# Antibody swaps against a ribbon-helix-helix protein

The target is a ribbon-helix-helix domain-containing protein from Rhodospirillales.

Target sequence: MPPRSKRLSGNATPGESPQIIRNVTVLGQRTSVRLEPEMWDALLDVCRREGRSVHEVCSRIAQAKPPAASLTAAIRVFLLSYFRRAATEQGHARAGHGDGRAGVMERTFPGTPATPLSPPASAVPLPPSS

Starting antibody Fv, with heavy (HC) and light (LC) chains each numbered sequentially: VH: QVQLQESGPGLVKPSETLSLTCTVSGFDILVDEWHWVRQAPGKGLEWLGVIIDENNPHYNTPFTSRLTISVDTSKNQFSLKLSSVTAADTAVYYCAREDLPSEFHWGQGTLVTVSS VL: EIVLTQSPDFQSVTPKEKVTITCRASQSVDEQLHWYQQKPDQSPKLLIKHASTLESGIPSRFSGSGSGTDFTLTINSLEAEDAATYYCQQNKSFPFTFGQGTKLEIK

All structures and binding effects described here are predicted by computation, and none was measured.

## HC P101E and S102H

What happens when CDR-H3 takes HC P101E and S102H? The modelled interaction gets weaker, so the starting design stays. Neither antibody can be placed reliably on the target, which leaves no contacts to explain the difference.

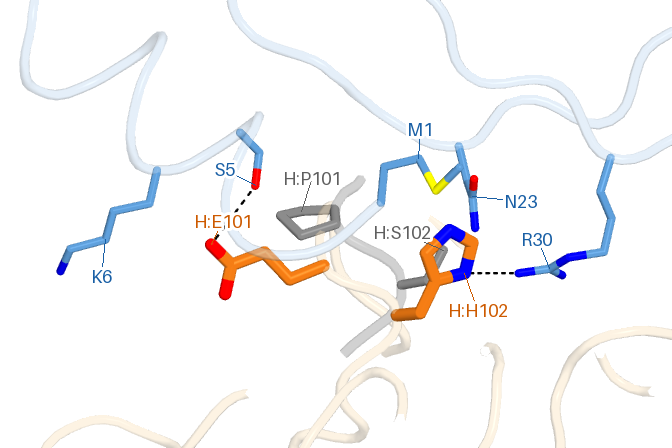
HC P101E and S102H, with the old binder laid onto the new pose, show old side chains in gray, new ones in orange and target M1, S5, K6, N23 and R30 in blue. Here and below, any dashes link polar atoms that lie close in one sampled model; only those that persist from model to model count as bonds in the text.

## LC N91I

How does LC N91I, in CDR-L3, fare? It is expected to help, and this variant becomes the best design so far. The antibody now has a well-defined position, with the backbone of LC I91 hydrogen-bonding to target R30. Any residue has a backbone, so isoleucine may act indirectly by shaping the loop.

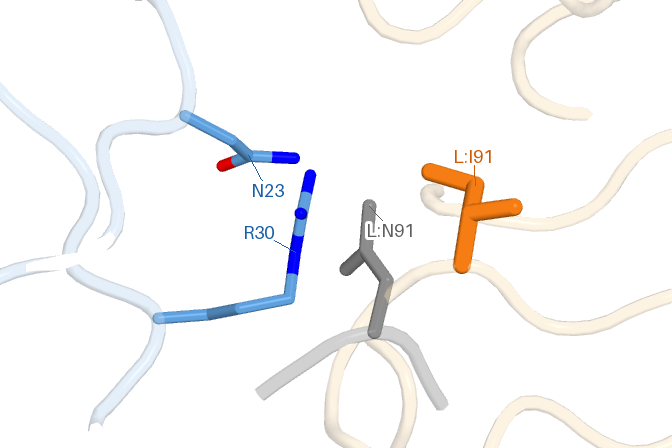
LC N91I is shown beside target N23 and R30.

## HC D53S, E98K and S102R

What if HC D53S in CDR-H2 joins E98K and S102R in CDR-H3? The combination is predicted to be very harmful and is dropped.

Before the swaps, HC D53 hydrogen-bonds to target S53, HC E98 forms a salt bridge with target R30, and HC S102 hydrogen-bonds to target N23 and R30. Afterward, no placement is dependable. Two new positive charges near an arginine plausibly repel it, though no swap is tested separately.

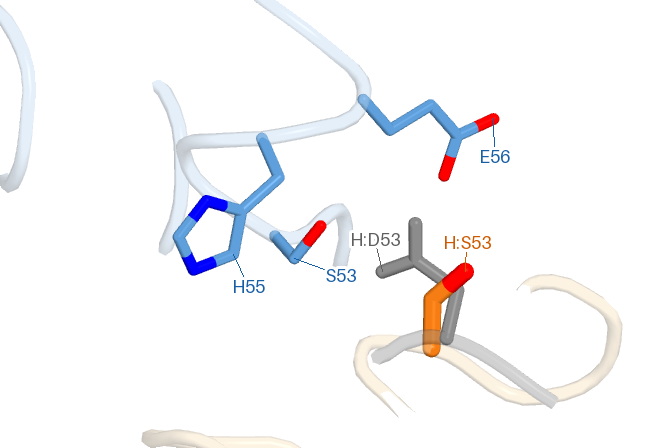
HC D53S, laid onto the earlier pose, appears with target S53, H55 and E56.

## HC V31I, I52S and L100A

What about one swap in each heavy-chain CDR: HC V31I, I52S and L100A? The modelled interaction gets far weaker, and none is kept.

In the best design so far, the HC V31 backbone hydrogen-bonds to target H55, HC I52 rests against target T25 and H55, and HC L100 lies against target R22. The variant has no clear docking position. Shrinking two hydrophobic side chains may remove needed packing.

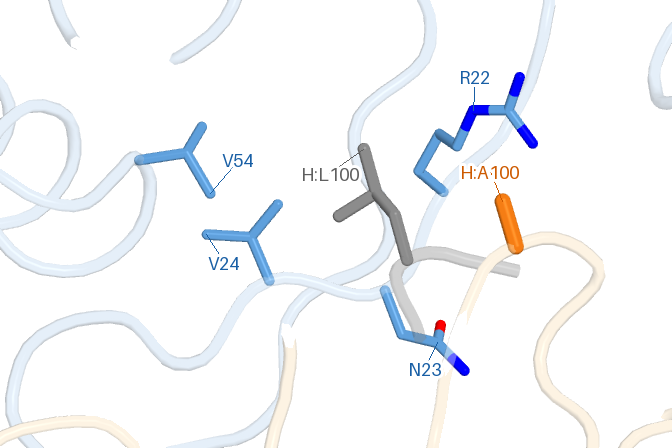
HC L100A, laid onto the earlier pose, appears with target R22, N23, V24 and V54.

## HC I29T and H58S, LC K92H

Where do HC I29T in CDR-H1, HC H58S in CDR-H2 and LC K92H in CDR-L3 lead? Together they are expected to hurt and are set aside.

HC T29 grazes target S53 as isoleucine does, while HC S58 gives up histidine's contact with target G28. LC H92 gains a backbone-to-backbone hydrogen bond with target R30, and new packing appears at target N23 and T25. However, the hydrogen bonds from HC D53 to target S53 and LC I91 to target R30 disappear. The losses seem to outweigh the gains.

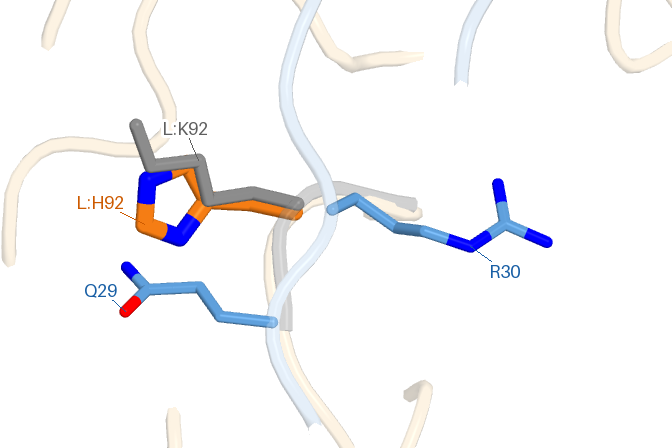
LC K92H appears with target Q29 and R30, with the old binder laid onto the new pose.

## LC Q32E

Does adding a negative charge to CDR-L1 through LC Q32E matter? It is predicted to be harmful, so glutamine stays. Both side chains hydrogen-bond to target N23, and the contacts do not explain the decline.

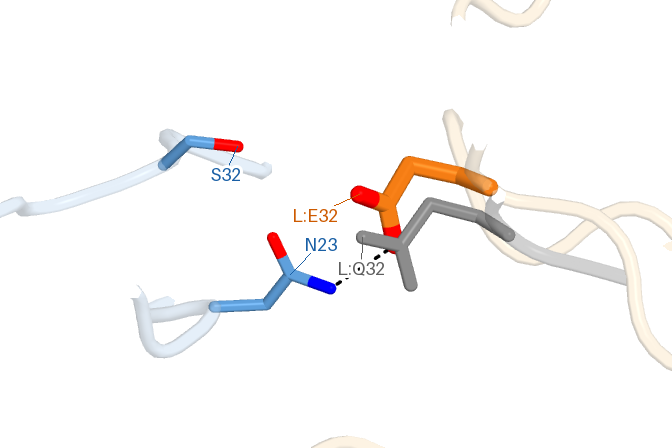
LC Q32E is shown with target N23 and S32.

## HC L30Q, P101Q and S102E

What follows from HC L30Q in CDR-H1 with P101Q and S102E in CDR-H3? These swaps are expected to hurt badly and are discarded.

HC L30 originally leans on target R48 and shares a backbone hydrogen bond with target V54. HC P101 brushes target R22, and HC S102 bonds to target N23 and R30. The variant cannot be placed with confidence. Lost hydrophobic packing, a looser loop without proline, or crowding where serine sits could each contribute.

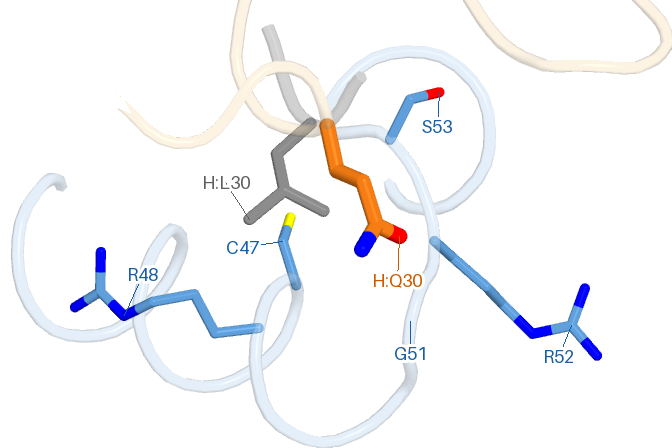
HC L30Q is shown with target C47, R48, G51, R52 and S53.

## HC L30F, LC Q32E

How does HC L30F do alongside LC Q32E? The modelled interaction weakens, and the best design so far stands. With the variant's position uncertain, the earlier contacts to target R48, V54 and N23 cannot be traced. LC Q32E is already unfavorable alone, so phenylalanine need not be responsible.

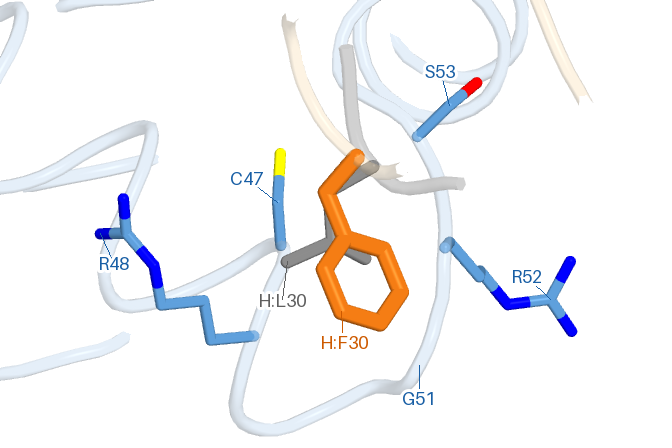
HC L30F appears beside target C47, R48, G51, R52 and S53.

## HC L30D and S102W

What about an acid and a bulky ring, HC L30D and S102W? The pair is predicted to be harmful and is left behind. No reliable arrangement emerges. Aspartate lacks the hydrophobic surface that leucine offers target R48, and tryptophan may be too large to replace serine at target N23 and R30.

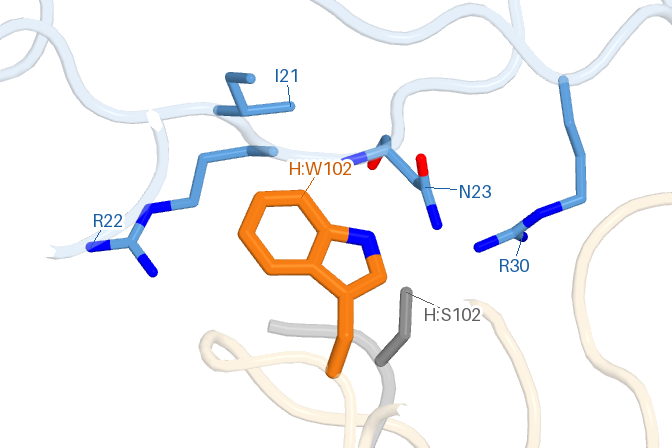
HC S102W, laid onto the earlier pose, appears with target I21, R22, N23 and R30.

## HC E33D and P101R

What do HC E33D in CDR-H1 and P101R in CDR-H3 bring? They are predicted to be harmless, with no clear gain, and are not adopted.

HC E33 hydrogen-bonds to target T25 and H55 and forms a salt bridge with target R30. In the variant the antibody shifts: the shorter HC D33 keeps the H55 bond but pairs with target R22, and HC R101 meets target I20. HC D28 gains a salt bridge to target R48, while HC L30 and H58 lose their packing. The exchanges appear to balance.

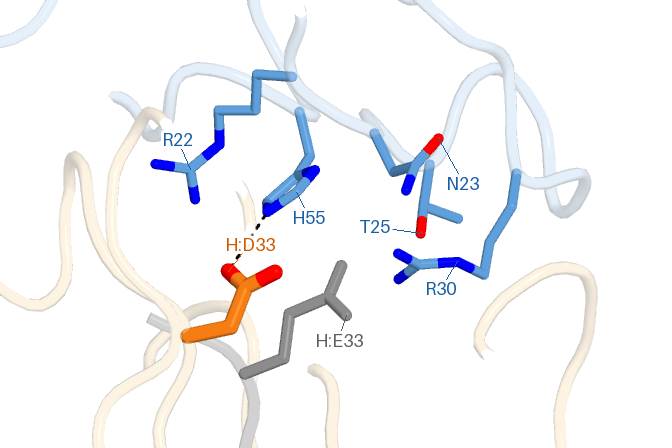
HC E33D is shown with target R22, N23, T25, R30 and H55.

## HC E98V, L100R and S102Y

How does CDR-H3 respond to HC E98V, L100R and S102Y? The modelled interaction becomes much weaker, so the loop stays as it is. The variant finds no convincing position. Valine cannot make the salt bridge to target R30, arginine may repel target R22 where leucine packs, and tyrosine may crowd serine's hydrogen-bonding site.

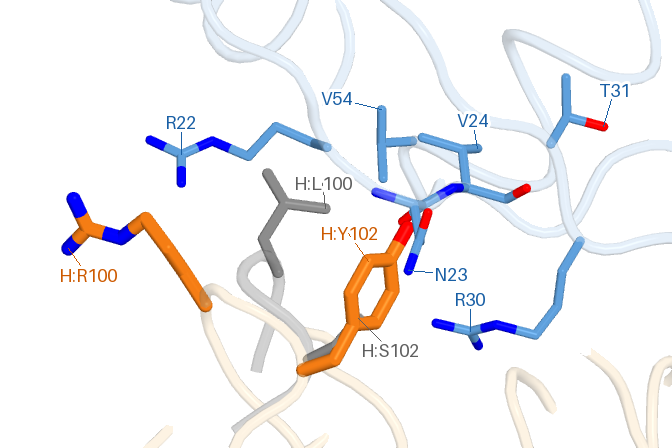
HC L100R and S102Y, laid onto the earlier pose, appear with target R22, N23, V24, R30, T31 and V54.

## HC L30F and E33M

What if CDR-H1 carries both HC L30F and E33M? This pair is predicted to be helpful and joins LC N91I in the best design so far.

HC F30 keeps the backbone bond to target V54 and extends its packing from target R48 to C47 and G51. HC M33 still lies against target H55 but gives up glutamate's hydrogen bonds and salt bridge. Broader nonpolar contact may more than repay that loss, although neither swap can be credited alone.

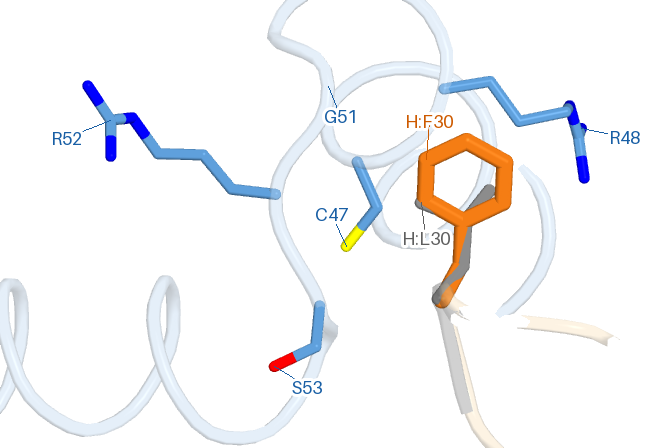
HC L30F is drawn with target C47, R48, G51, R52 and S53.

## HC H58V, LC Q32E and F94Y

What comes of HC H58V in CDR-H2, LC Q32E in CDR-L1 and LC F94Y in CDR-L3? The modelled interaction gets stronger, and all three carry forward.

HC V58 preserves the contact with target G28. LC E32 keeps a hydrogen bond to target N23 but loses one to target S32. Where LC F94 only rests on target R30, tyrosine packs against and hydrogen-bonds to both target T25 and R30. Its hydroxyl is a plausible source of the gain, though it is not tested in isolation.

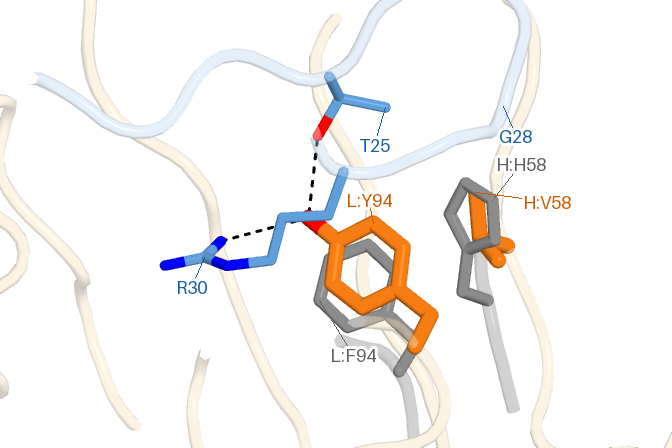
LC F94Y and HC H58V are shown with target T25, G28 and R30.

## HC V31T, LC F96L

What is the effect of HC V31T in CDR-H1 with LC F96L in CDR-L3? They are expected to help, and both are kept.

HC T31 retains the backbone hydrogen bond to target H55, and LC L96 sits against target R30 as phenylalanine does. LC Y94 gains contact with target Q29 but loses its hydrogen bond to target R30. These small changes do not clearly explain the improvement.

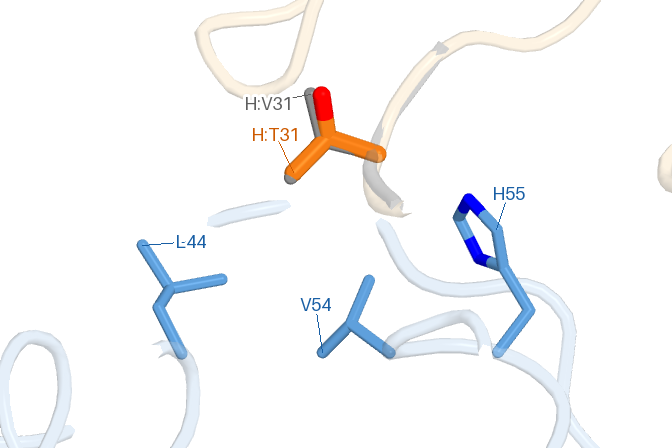
HC V31T is shown with target L44, V54 and H55.

## What this target wants

The best design overall carries HC L30F, V31T, E33M and H58V with LC Q32E, N91I, F94Y and F96L. Its predicted interaction is far stronger than that of the start, and its interface is modelled with confidence.

Final sequence: VH: QVQLQESGPGLVKPSETLSLTCTVSGFDIFTDMWHWVRQAPGKGLEWLGVIIDENNPVYNTPFTSRLTISVDTSKNQFSLKLSSVTAADTAVYYCAREDLPSEFHWGQGTLVTVSS VL: EIVLTQSPDFQSVTPKEKVTITCRASQSVDEELHWYQQKPDQSPKLLIKHASTLESGIPSRFSGSGSGTDFTLTINSLEAEDAATYYCQQIKSYPLTFGQGTKLEIK

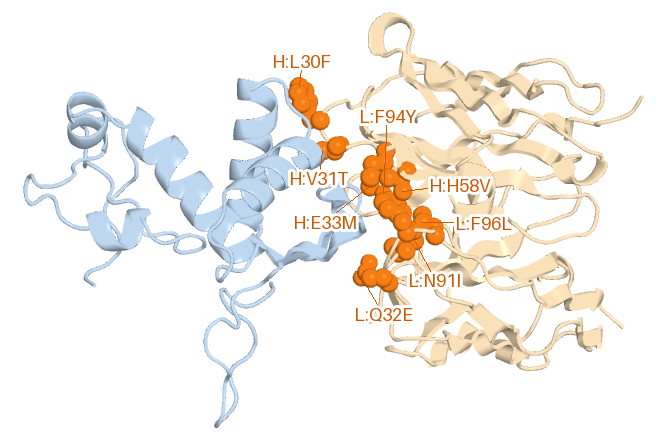
The whole final complex shows the target in pale blue, the binder in pale orange and side chains that differ from the start as orange spheres.

The predictions favor surrounding target R30 with an acid at HC 98, a small hydrogen-bonding serine at HC 102, the backbone of LC I91, and packing from LC Y94 and L96. Nearby, target N23 takes hydrogen bonds from HC S102 and LC E32, and target T25 from LC Y94.

Elsewhere they favor hydrophobic side chains: HC F30 against target C47, R48 and G51, HC M33 and I52 against target H55, HC V58 against target G28, and HC L100 and P101 against target R22. Arginine has a hydrocarbon stretch as well as a charge, so its partner need not be an acid.

The predictions disfavor variants that put positive charge at HC 98, 100 or 102, enlarge HC S102, make HC 30 polar, or shrink HC I52 and L100, though these warnings all come from combined swaps. Some retained residues also deserve caution: LC Q32E is expected to hurt when tried alone, and HC D53 ends up close to the like charge of target E56.